# Tuning a minibinder against a Brevundimonas glycerophosphodiester phosphodiesterase

The target is a glycerophosphodiester phosphodiesterase from Brevundimonas, possibly one domain of a larger protein.

Target sequence: MIAAILTAVLLSSSQPAMSAPPAKPIVIAHRGASGERPEHTRAAYELAIEQGADFIEPDLVMTRDGHLVVRHENEIDETTDIADRPEFADRRTTRAVDGVPITGWFTEDFTLAELKTLRARERLPALRPASAAYDGQEPILTFDDVVEIAREAGARAGRVIGVAPELKHPSHFAALDLPMEDAFVAALERHALTSADAPILIQCFEVGTLERLKARIDAPLLQLMQAGGGPADRPGATYAEMATPQGLAEIARYAEAVGVQDLMVVPRDDAGRALAASSLTVDAHAAGLEVVVWTFRAENLFLPAQYRVGDAPADHGDLEGWLKMIYALGVDAVFSDFPAAAVNAR

The site is built mostly from loops, with charged side chains interspersed among small hydrophobic patches. The binder is a helical, 91-residue protein that meets it chiefly through helices 1, 3 and 4.

Starting design: MSRREYQAEKLLKEMLRKMKESGTSPEIEDQAEELIYLLYKGRHNDYTSSREFFKELQKLLIEFASDFNKENGGFNSEINELLQELINVMF

Structure prediction before any mutation:
């Protein structure tokens, strides 16, 4: 399906007839080239496209006035300069998000115009000082902005670039009368991204959101899962149960792919060394699902022990070697903060 | 303050409990306790700059992870799984 998306795009561009390219893992730039630029910025997305990424990935949350903005979470202190804005100090509050009390500034309490006055900051300045050098330079983007970046930078690179949006906390926003699904479908219609062959891969951790989207659009859907917990809209369900062959068969009824943590595919031992692969890739493929693995990052802190280089957690290890091992398992795509390495490892 | 800091506090408390049951290095236990206290300060807004607070938290988490990895052989697989989840949550 992800490979079919790229193949369909090539055919729809009126290219001369070519043999289908071999299946190869699709590289999705996780929040852009976020290892090198602040996440979810134009700079991060454009660098990712220059580096050969096939897709760029925005995380979507809602504004008070109903716009889709690009932030990894709806609380934005860590990745923006909002704490430095005295005009917004009174809006700091405590709110339950998916049952967890969180204190900070929430996008649903601001208009788009207010959010556009903010500037982005690197989430991990201790690990990524080169990216942190871009702090204060980049505005907050909308989903519309990201689609336009993919098209403009893709055209400059001579490639069609997909988008892999994640709908964050859709049940939370729905309870606030900010129906994310409606805003999202409207955006897909504006950009002609609703068809099965559109260059898009739509991600969510919540099951119900994907089931409802399946009934409204033909674009490919991806069920996100992680090692712990379960979907916020299915109390009592766990991602561990969803990752069994029976759980995967249920996902296949409404989604085309699963998006899973690397630890679910390749567990690690007591010393952080990569072990033999689990059955998850084989089981998902047997259910007819494509497998997308997250998140591949170059810093030793994130790598299995065999792939670390040197002792410093912030130093870059052998990410390409780790990715080659992952690719050999037959996964269909990866999310990486370092798209050049993920492309080079193919 | 954020969902991930709340999750990190829960993970660190569980790691600390298991480390104490296993008789691990008191230095690693002290680092875990310092991180739990720092997350408590964060939940109570006990800082002057959120940017400097996040930087300090990250530095201590990196140091904890590094020292934990160097203490290899003293921890069971459950504690190592919690460390990997903590890293994934916070970074």
């Amino acid at each position: 399906m992800i490979a079919a998306i790229l193949t369909a795009v090539l055919l729809s561009s009126s290219q001369p007839a070519m043999s289908a390219p071999p299946a190869k893992p699709i590289v999705i730039a996780h929040r852009g080239a976020s290892g090198e630029r602040p996440e979810h910025t134009r700079a991060a997305y454009e660098l990712a496209i220059e580096q050969g990424a096939d897709f760029i990935e925005p995380d979507l949350v809602m504004t008070r006035d109903g716009h889709l903005v690009v932030r990894h979470e709806n609380e934005i202190d860590e990745t923006t300069d909002i704490a430095d804005r005295p005009e917004f100090a009174d809006r700091r509050t405590t709110r339950a998000v998916d049952g967890v009390p969180i204190t900070g500034w929430f996008t649903e309490d601001f208009t788009l115009a207010e959010l556009k006055t903010l500037r982005a900051r690197e989430r991990l300045p201790a690990l990524r000082p080169a990216s942190a050098a871009y702090d204060g330079q980049e505005p907050i983007l909308t989903f519309d902005d990201v689609v336009e970046i993919a098209r403009e930078a893709g055209a400059r690179a001579g490639r069609v670039i997909g988008v892999a949006p994640e709908l964050k906390h859709p049940s939370h926003f729905a309870a606030l009368d900010l129906p994310m699904e409606d805003a999202f479908v409207a955006a897909l219609e504006r950009h002609a991204l609703t068809s099965a062959d559109a260059p898009i891969l739509i991600q969510c951790f919540e099951v119900g959101t994907l089931e409802r989207l399946k009934a409204r659009i033909d674009a490919p859907l991806l069920q996100l899962m992680q090692a712990g917990g379960g979907p916020a809209d299915r109390p009592g369900a766990t991602y561990a149960e969803m990752a069994t062959p029976q759980g995967l068969a249920e996902i296949a009824r409404y989604a085309e792919a699963v998006g899973v943590q690397d630890l679910m595919v390749v567990p690690r031992d007591d010393a952080g060394r990569a072990l033999a692969a689990s059955s998850l890739t084989v089981d998902a493929h047997a259910a007819g699902l494509e497998v997308v693995v997250w998140t591949f990052r170059a810093e030793n802190l994130f790598l299995p022990a065999q792939y670390r280089v040197g002792d410093a957690p912030a130093d870059h290890g052998d990410l390409e070697g780790w990715l080659k091992m992952i690719y050999a398992l037959g996964v269909d795509a990866v999310f990486s903060d370092f798209p050049a390495a993920a492309v080079n490892a193919r | 303050m954020s969902r991930r800091e709340y999750q990190a506090e829960k993970l660190l408390k569980e790691m600390l409990r298991k480390m104490k049951e296993s008789g691990t290095s008191p230095e690693i236990e002290d680092q875990a306790e310092e991180l739990i206290y720092l997350l408590y300060k964060g939940r109570h807004n006990d800082y002057t700059s959120s940017r400097e607070f996040f930087k300090e938290l990250q530095k201590l988490l990196i140091e904890f992870a590094s020292d934990f990895n160097k203490e290899n052989g003293g921890f069971n697989s459950e504690i190592n799984e919690l460390l990997q989840e903590l890293i994934n949550v916070m970074f």

All structures and binding outcomes here are computed, not measured. Each variant is made from, and compared with, the best design so far, called the reference. Swaps always refer to binder residues.

## R3M and N72Q

R3, in helix 1, rests against target I102, while N72, in helix 3, has no stable partner on the target. The R3M/N72Q variant is predicted to perform better than the starting design and becomes the reference.

M3 spreads across target V97, V100 and I102, and Q72 grazes target A271, although binder R51 leaves target P125. A flexible, nonpolar methionine plausibly suits that aliphatic patch, but either swap could supply the gain.

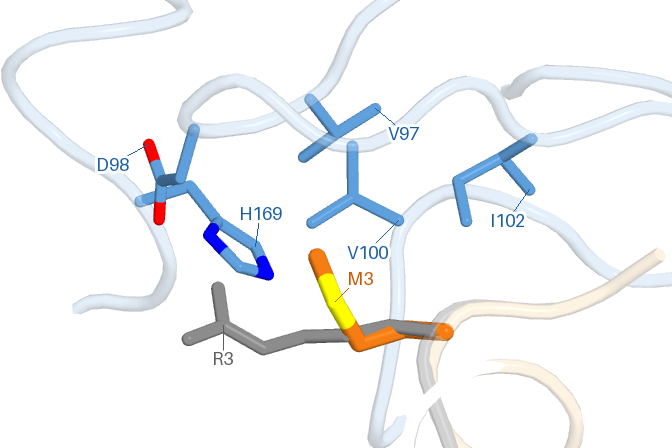
R3M near target V97, V100 and I102, with the old side chain gray, the new one orange and target residues blue. Only one of the repeated predictions is pictured each time, with dashes for its possible hydrogen bonds; the discussion ignores those that don't recur across predictions.

## M1Q and I62T

M1 makes a backbone-to-backbone hydrogen bond with target T103, and I62, in helix 3, lies against target A126, L127 and P313. Set against the reference, M1Q/I62T has about equivalent predicted binding and is not kept.

Q1 retains the backbone bond. T62 touches only P313 of that target patch, while binder N69 gains hydrogen bonds to target R308 and the D270 backbone. These gains may offset the contacts lost here and elsewhere.

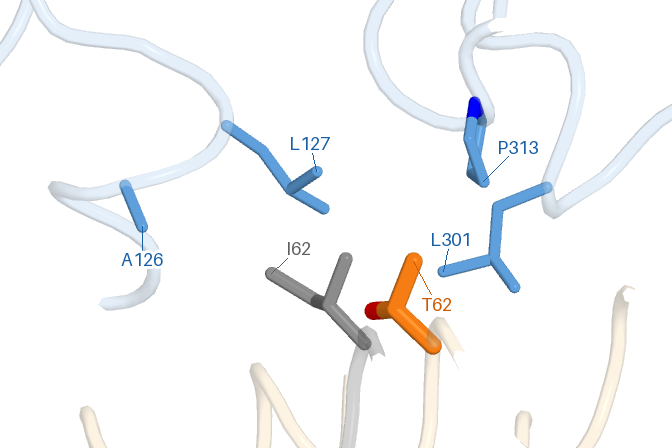
I62T beside target A126, L127, L301 and P313.

## I62V and I87A

Both swaps shorten an isoleucine: I62 on target A126, L127 and P313, and I87, in helix 4, on target L301 and F302. With this pair, the binder ends up binding worse in the model, so the reference stands.

V62 reaches only target L127, and A87 only target L301. The pose shifts, and helix 1 loses some packing too. These hydrophobic patches probably need enough bulk to cover them, though the cost cannot be divided between the swaps.

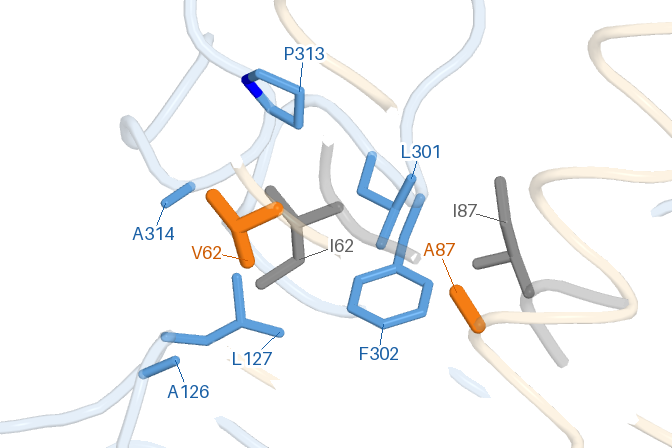
I62V and I87A among target A126, L127, L301, F302 and P313.

## M3I and S77Y

M3 covers target V97, V100 and I102, and S77, in helix 4, hydrogen-bonds through its backbone to target D270. When M3I and S77Y are modeled, the complex is destabilized, and both are dropped.

In a shifted pose, I3 retains only target V100, while Y77 lies on target D270 and A271 without the hydrogen bond. Branched isoleucine may lack methionine's reach, or the bulky tyrosine may displace the binder.

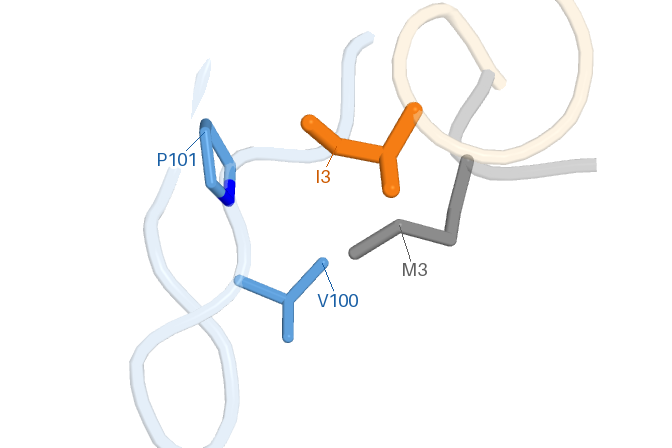
M3I near target V100 and P101, with the old binder laid onto the new pose.

## M1N and S77N

Asparagine replaces M1 and S77, whose backbones bond to target T103 and D270, respectively. The predicted call is worse binding, leaving the reference unchanged.

Both bonds disappear: N1 only brushes target E78 and I102, and N77 simply rests on target D270. Binder M3, R4 and Y6 also lose packing, suggesting that the N-terminal region sits less snugly.

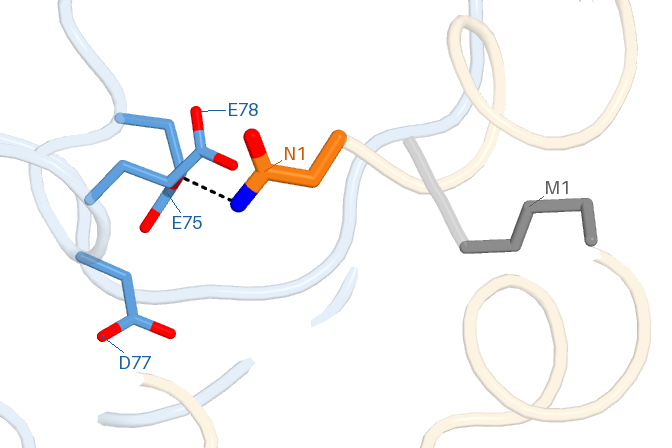
M1N near target E75, D77 and E78, with the old binder superimposed on the new pose.

## S50A and R51Q

In helix 3, S50 hydrogen-bonds to target D77. R51 forms a salt bridge with target D135, bonds to the target's E122 backbone and lies against target R121 despite their like charge. Against the target, the S50A/R51Q variant is predicted to perform far worse than the reference and is discarded.

No reliable binding arrangement emerges, so the new contacts cannot be read. Removing the hydroxyl and the positive charge together probably dismantles a polar anchor.

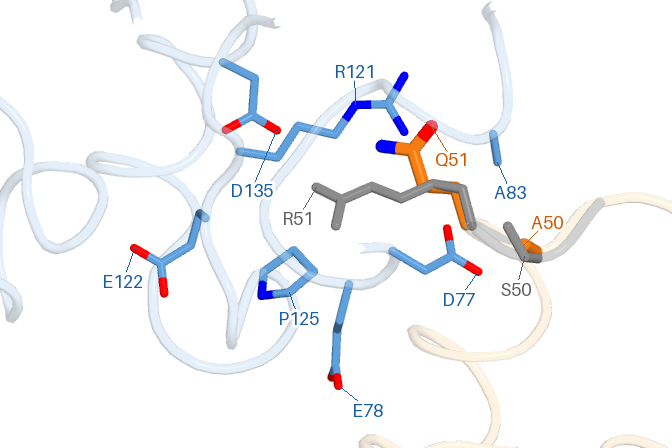
S50A and R51Q with target D77, R121, E122 and D135.

## R51F and K55R

Phenylalanine replaces R51, the partner of target R121, E122 and D135, and arginine replaces K55, which touches target P125 one turn along the helix. Versus the reference, predicted binding is weaker, and neither swap is kept.

F51 still lies against target R121 but cannot make the salt bridge or side-chain hydrogen bond, and R55 finds no lasting contact. Packing alone seems a poor substitute for arginine's polar interactions at position 51, although K55R may contribute.

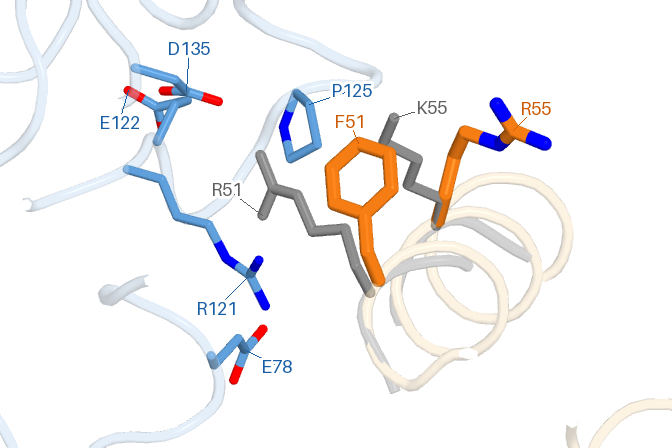
R51F and K55R near target R121, E122, P125 and D135.

## F54R and N69M

Both positions are in helix 3, where F54 sits on target D77 and E78, and N69 just grazes target R308. With these swaps, the binder is expected to bind better, making this the new reference.

R54 forms a salt bridge with target D77 while staying against target E78. M69 settles on target L301 and R308. A cation should suit the acidic patch better than a phenyl ring, and methionine adds packing, so both could help.

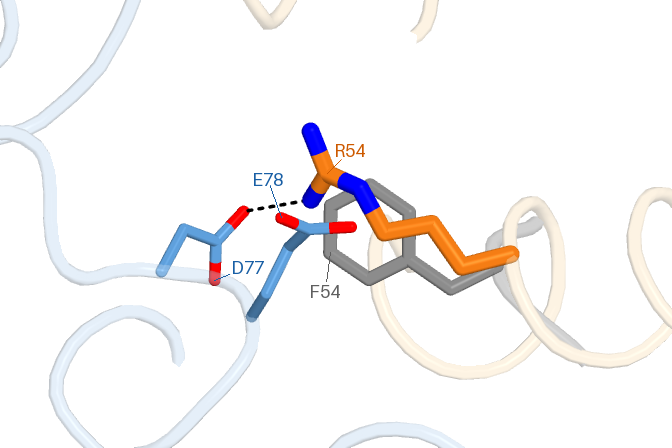
F54R facing target D77 and E78.

## K55V and L61A

Also in helix 3, K55 leans on target P125, whereas L61 makes no consistent target contact. When K55V and L61A are modeled, the complex is stabilized, and both swaps pass into the reference.

V55 only skims target P125, A61 still has no steady partner, and binder R51 regains its contact with that proline. A shorter, uncharged neighbor may let R51 settle, but the contacts do not fully explain the gain.

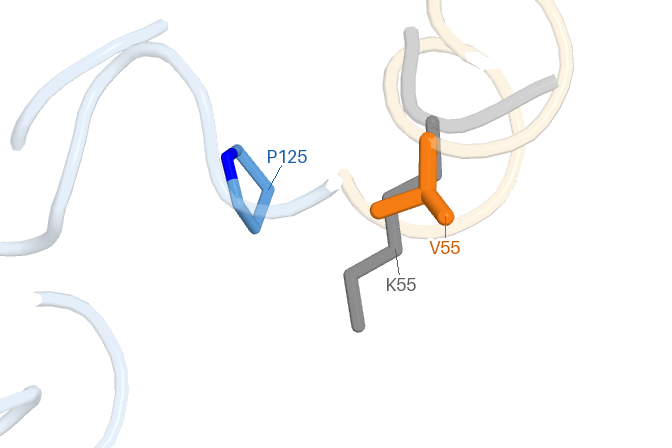
K55V beside target P125.

## M3R and N88H

M3, on target V97, V100 and I102, reverts to arginine, and histidine replaces N88, which hydrogen-bonds from helix 4 to target Q261. The computed call is no clear difference, so the reference stays.

R3 now contacts target V100 and I102 and bonds to the V97 backbone. H88 trades the bond with target Q261 for packing on target W294, and binder Q84 loses its bond to target R268. The exchanges may balance, and they caution against crediting the earlier gain to M3 alone.

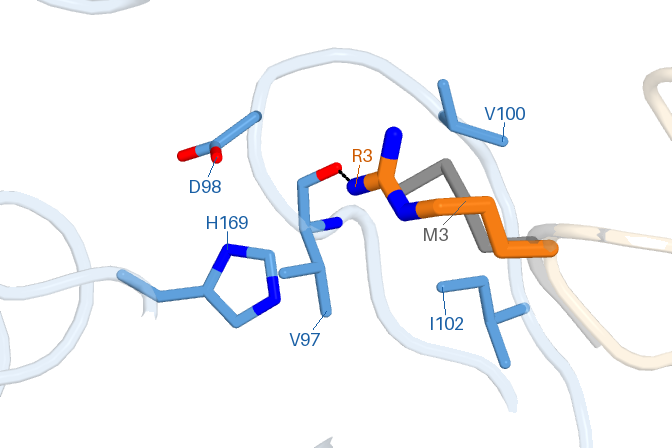
M3R alongside target V97, V100 and I102.

## S2Q and Q84H

S2, in the N-terminal loop, lightly touches target E75, E78 and I102, while Q84, in helix 4, hydrogen-bonds to target R268. The S2Q/Q84H variant is predicted to perform far worse than the reference and is set aside.

Q2 lies against target I102 and T103, and H84 against target L263 and R268, without the hydrogen bond. That loss, or crowding at position 2, may matter, but neither obviously explains so large a drop.

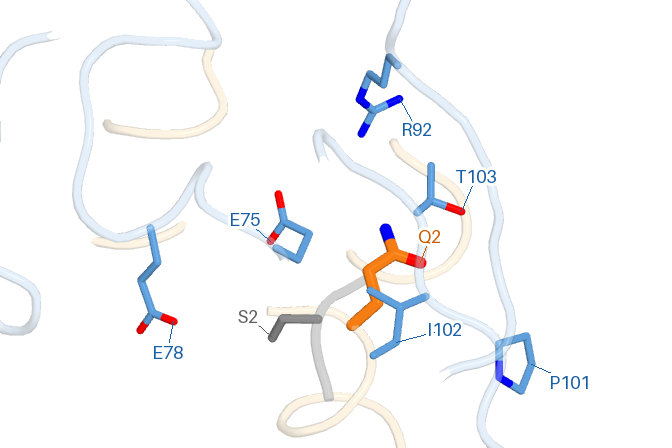
S2Q near target E75, E78, I102 and T103.

## M1W and S77Y

Aromatic residues replace M1, backbone-bonded to target T103, and S77, which in this reference only brushes target D270. Compared with the reference, predicted binding is far weaker, and neither is carried forward.

W1 keeps the backbone bond and Y77 remains marginal. Elsewhere, binder N45 and Y47 lose their hydrogen bonds to target R92, and R51 leaves target P125. The added bulk may therefore act indirectly, by unsettling other contacts.

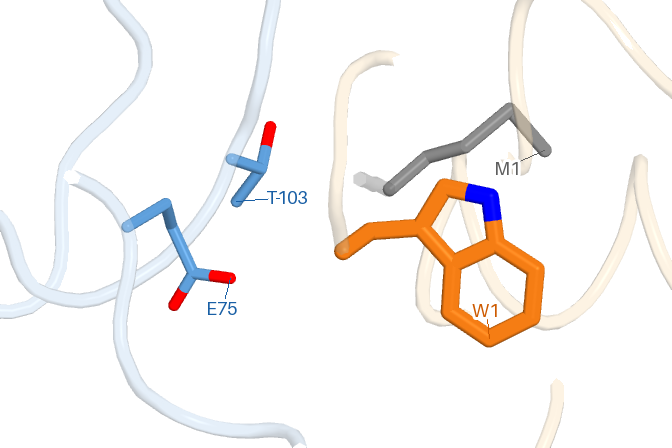
M1W near target E75 and T103.

## M1W and R4K

Tryptophan again replaces M1 beside target T103, now with lysine for R4, a helix 1 residue that salt-bridges target E78 and lies against the like-charged target R123. As for this pair, the binder ends up binding far worse in the model, and the reference holds.

The backbone bond and salt bridge survive, but K4 stays near the charge of target R123 without packing against it. Binder M3, Y6 and Q84 also lose contacts. Tryptophan is suspect, having accompanied two large drops, though it is never tested alone.

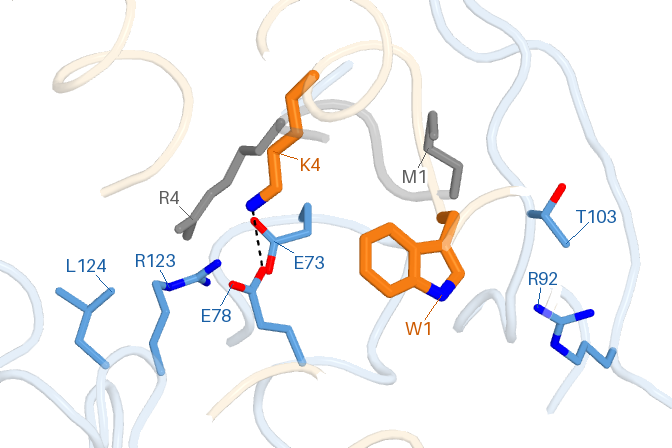
M1W and R4K with target E78, T103 and R123.

## S2I and R4H

Isoleucine replaces S2, which skims target E75, E78 and I102, and histidine replaces R4 at target E78 and R123. Modeling these swaps destabilizes the complex, so they are not adopted.

I2 presses against target E75 and E78. H4 makes a hydrogen bond to target E78 in place of the salt bridge. A nonpolar group and a mostly neutral histidine probably suit these carboxylates less well than serine and arginine do.

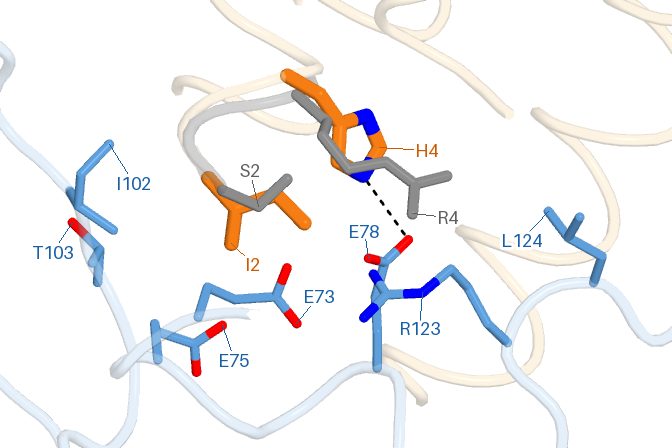
S2I and R4H among target E75, E78, I102 and R123.

## The resulting design

The overall best carries R3M, F54R, K55V, L61A, N69M and N72Q. It is predicted to bind far better than the starting design, with a confidently modeled interface.

Final design: MSMREYQAEKLLKEMLRKMKESGTSPEIEDQAEELIYLLYKGRHNDYTSSREFRVELQKLAIEFASDFMKEQGGFNSEINELLQELINVMF

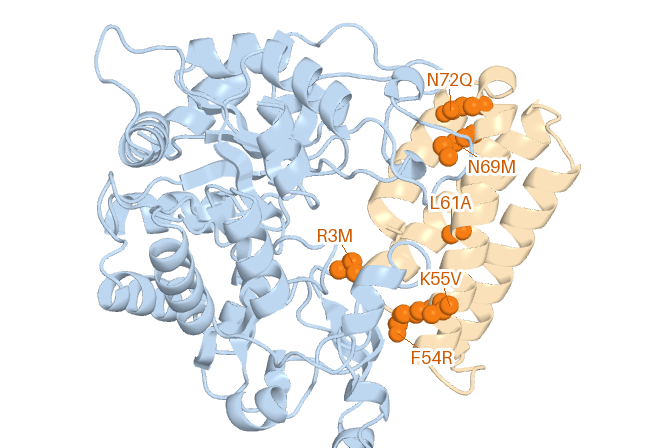
The final complex, with the target pale blue, the binder pale orange and side chains that differ from the start as orange spheres.

## What this target wants from a binder

Because the swaps come in pairs, preferences at single positions are inferences. The predictions favor arginines facing the target's acids: binder R4 at E78, R51 at D135 and R54 at D77. Hydrogen bonds support them, from binder S50 to target D77, Q84 to target R268, and N45 and Y47 to target R92.

On the nonpolar patches, they favor full-sized hydrophobic side chains: binder I62 on target L127 and P313, and binder M69, I87 and F91 around target L301. Position 3 appears to need a long, flexible chain, methionine or arginine, across target V100 and I102. Positions 55 and 61 can be small.

The predictions disfavor stripping the polar groups from binder positions 50 and 51, shortening I62 and I87 together, or replacing R4 with lysine or histidine. Tryptophan or asparagine at position 1, larger residues at 2 or 77, and histidine at 84 also accompany weaker predicted binding.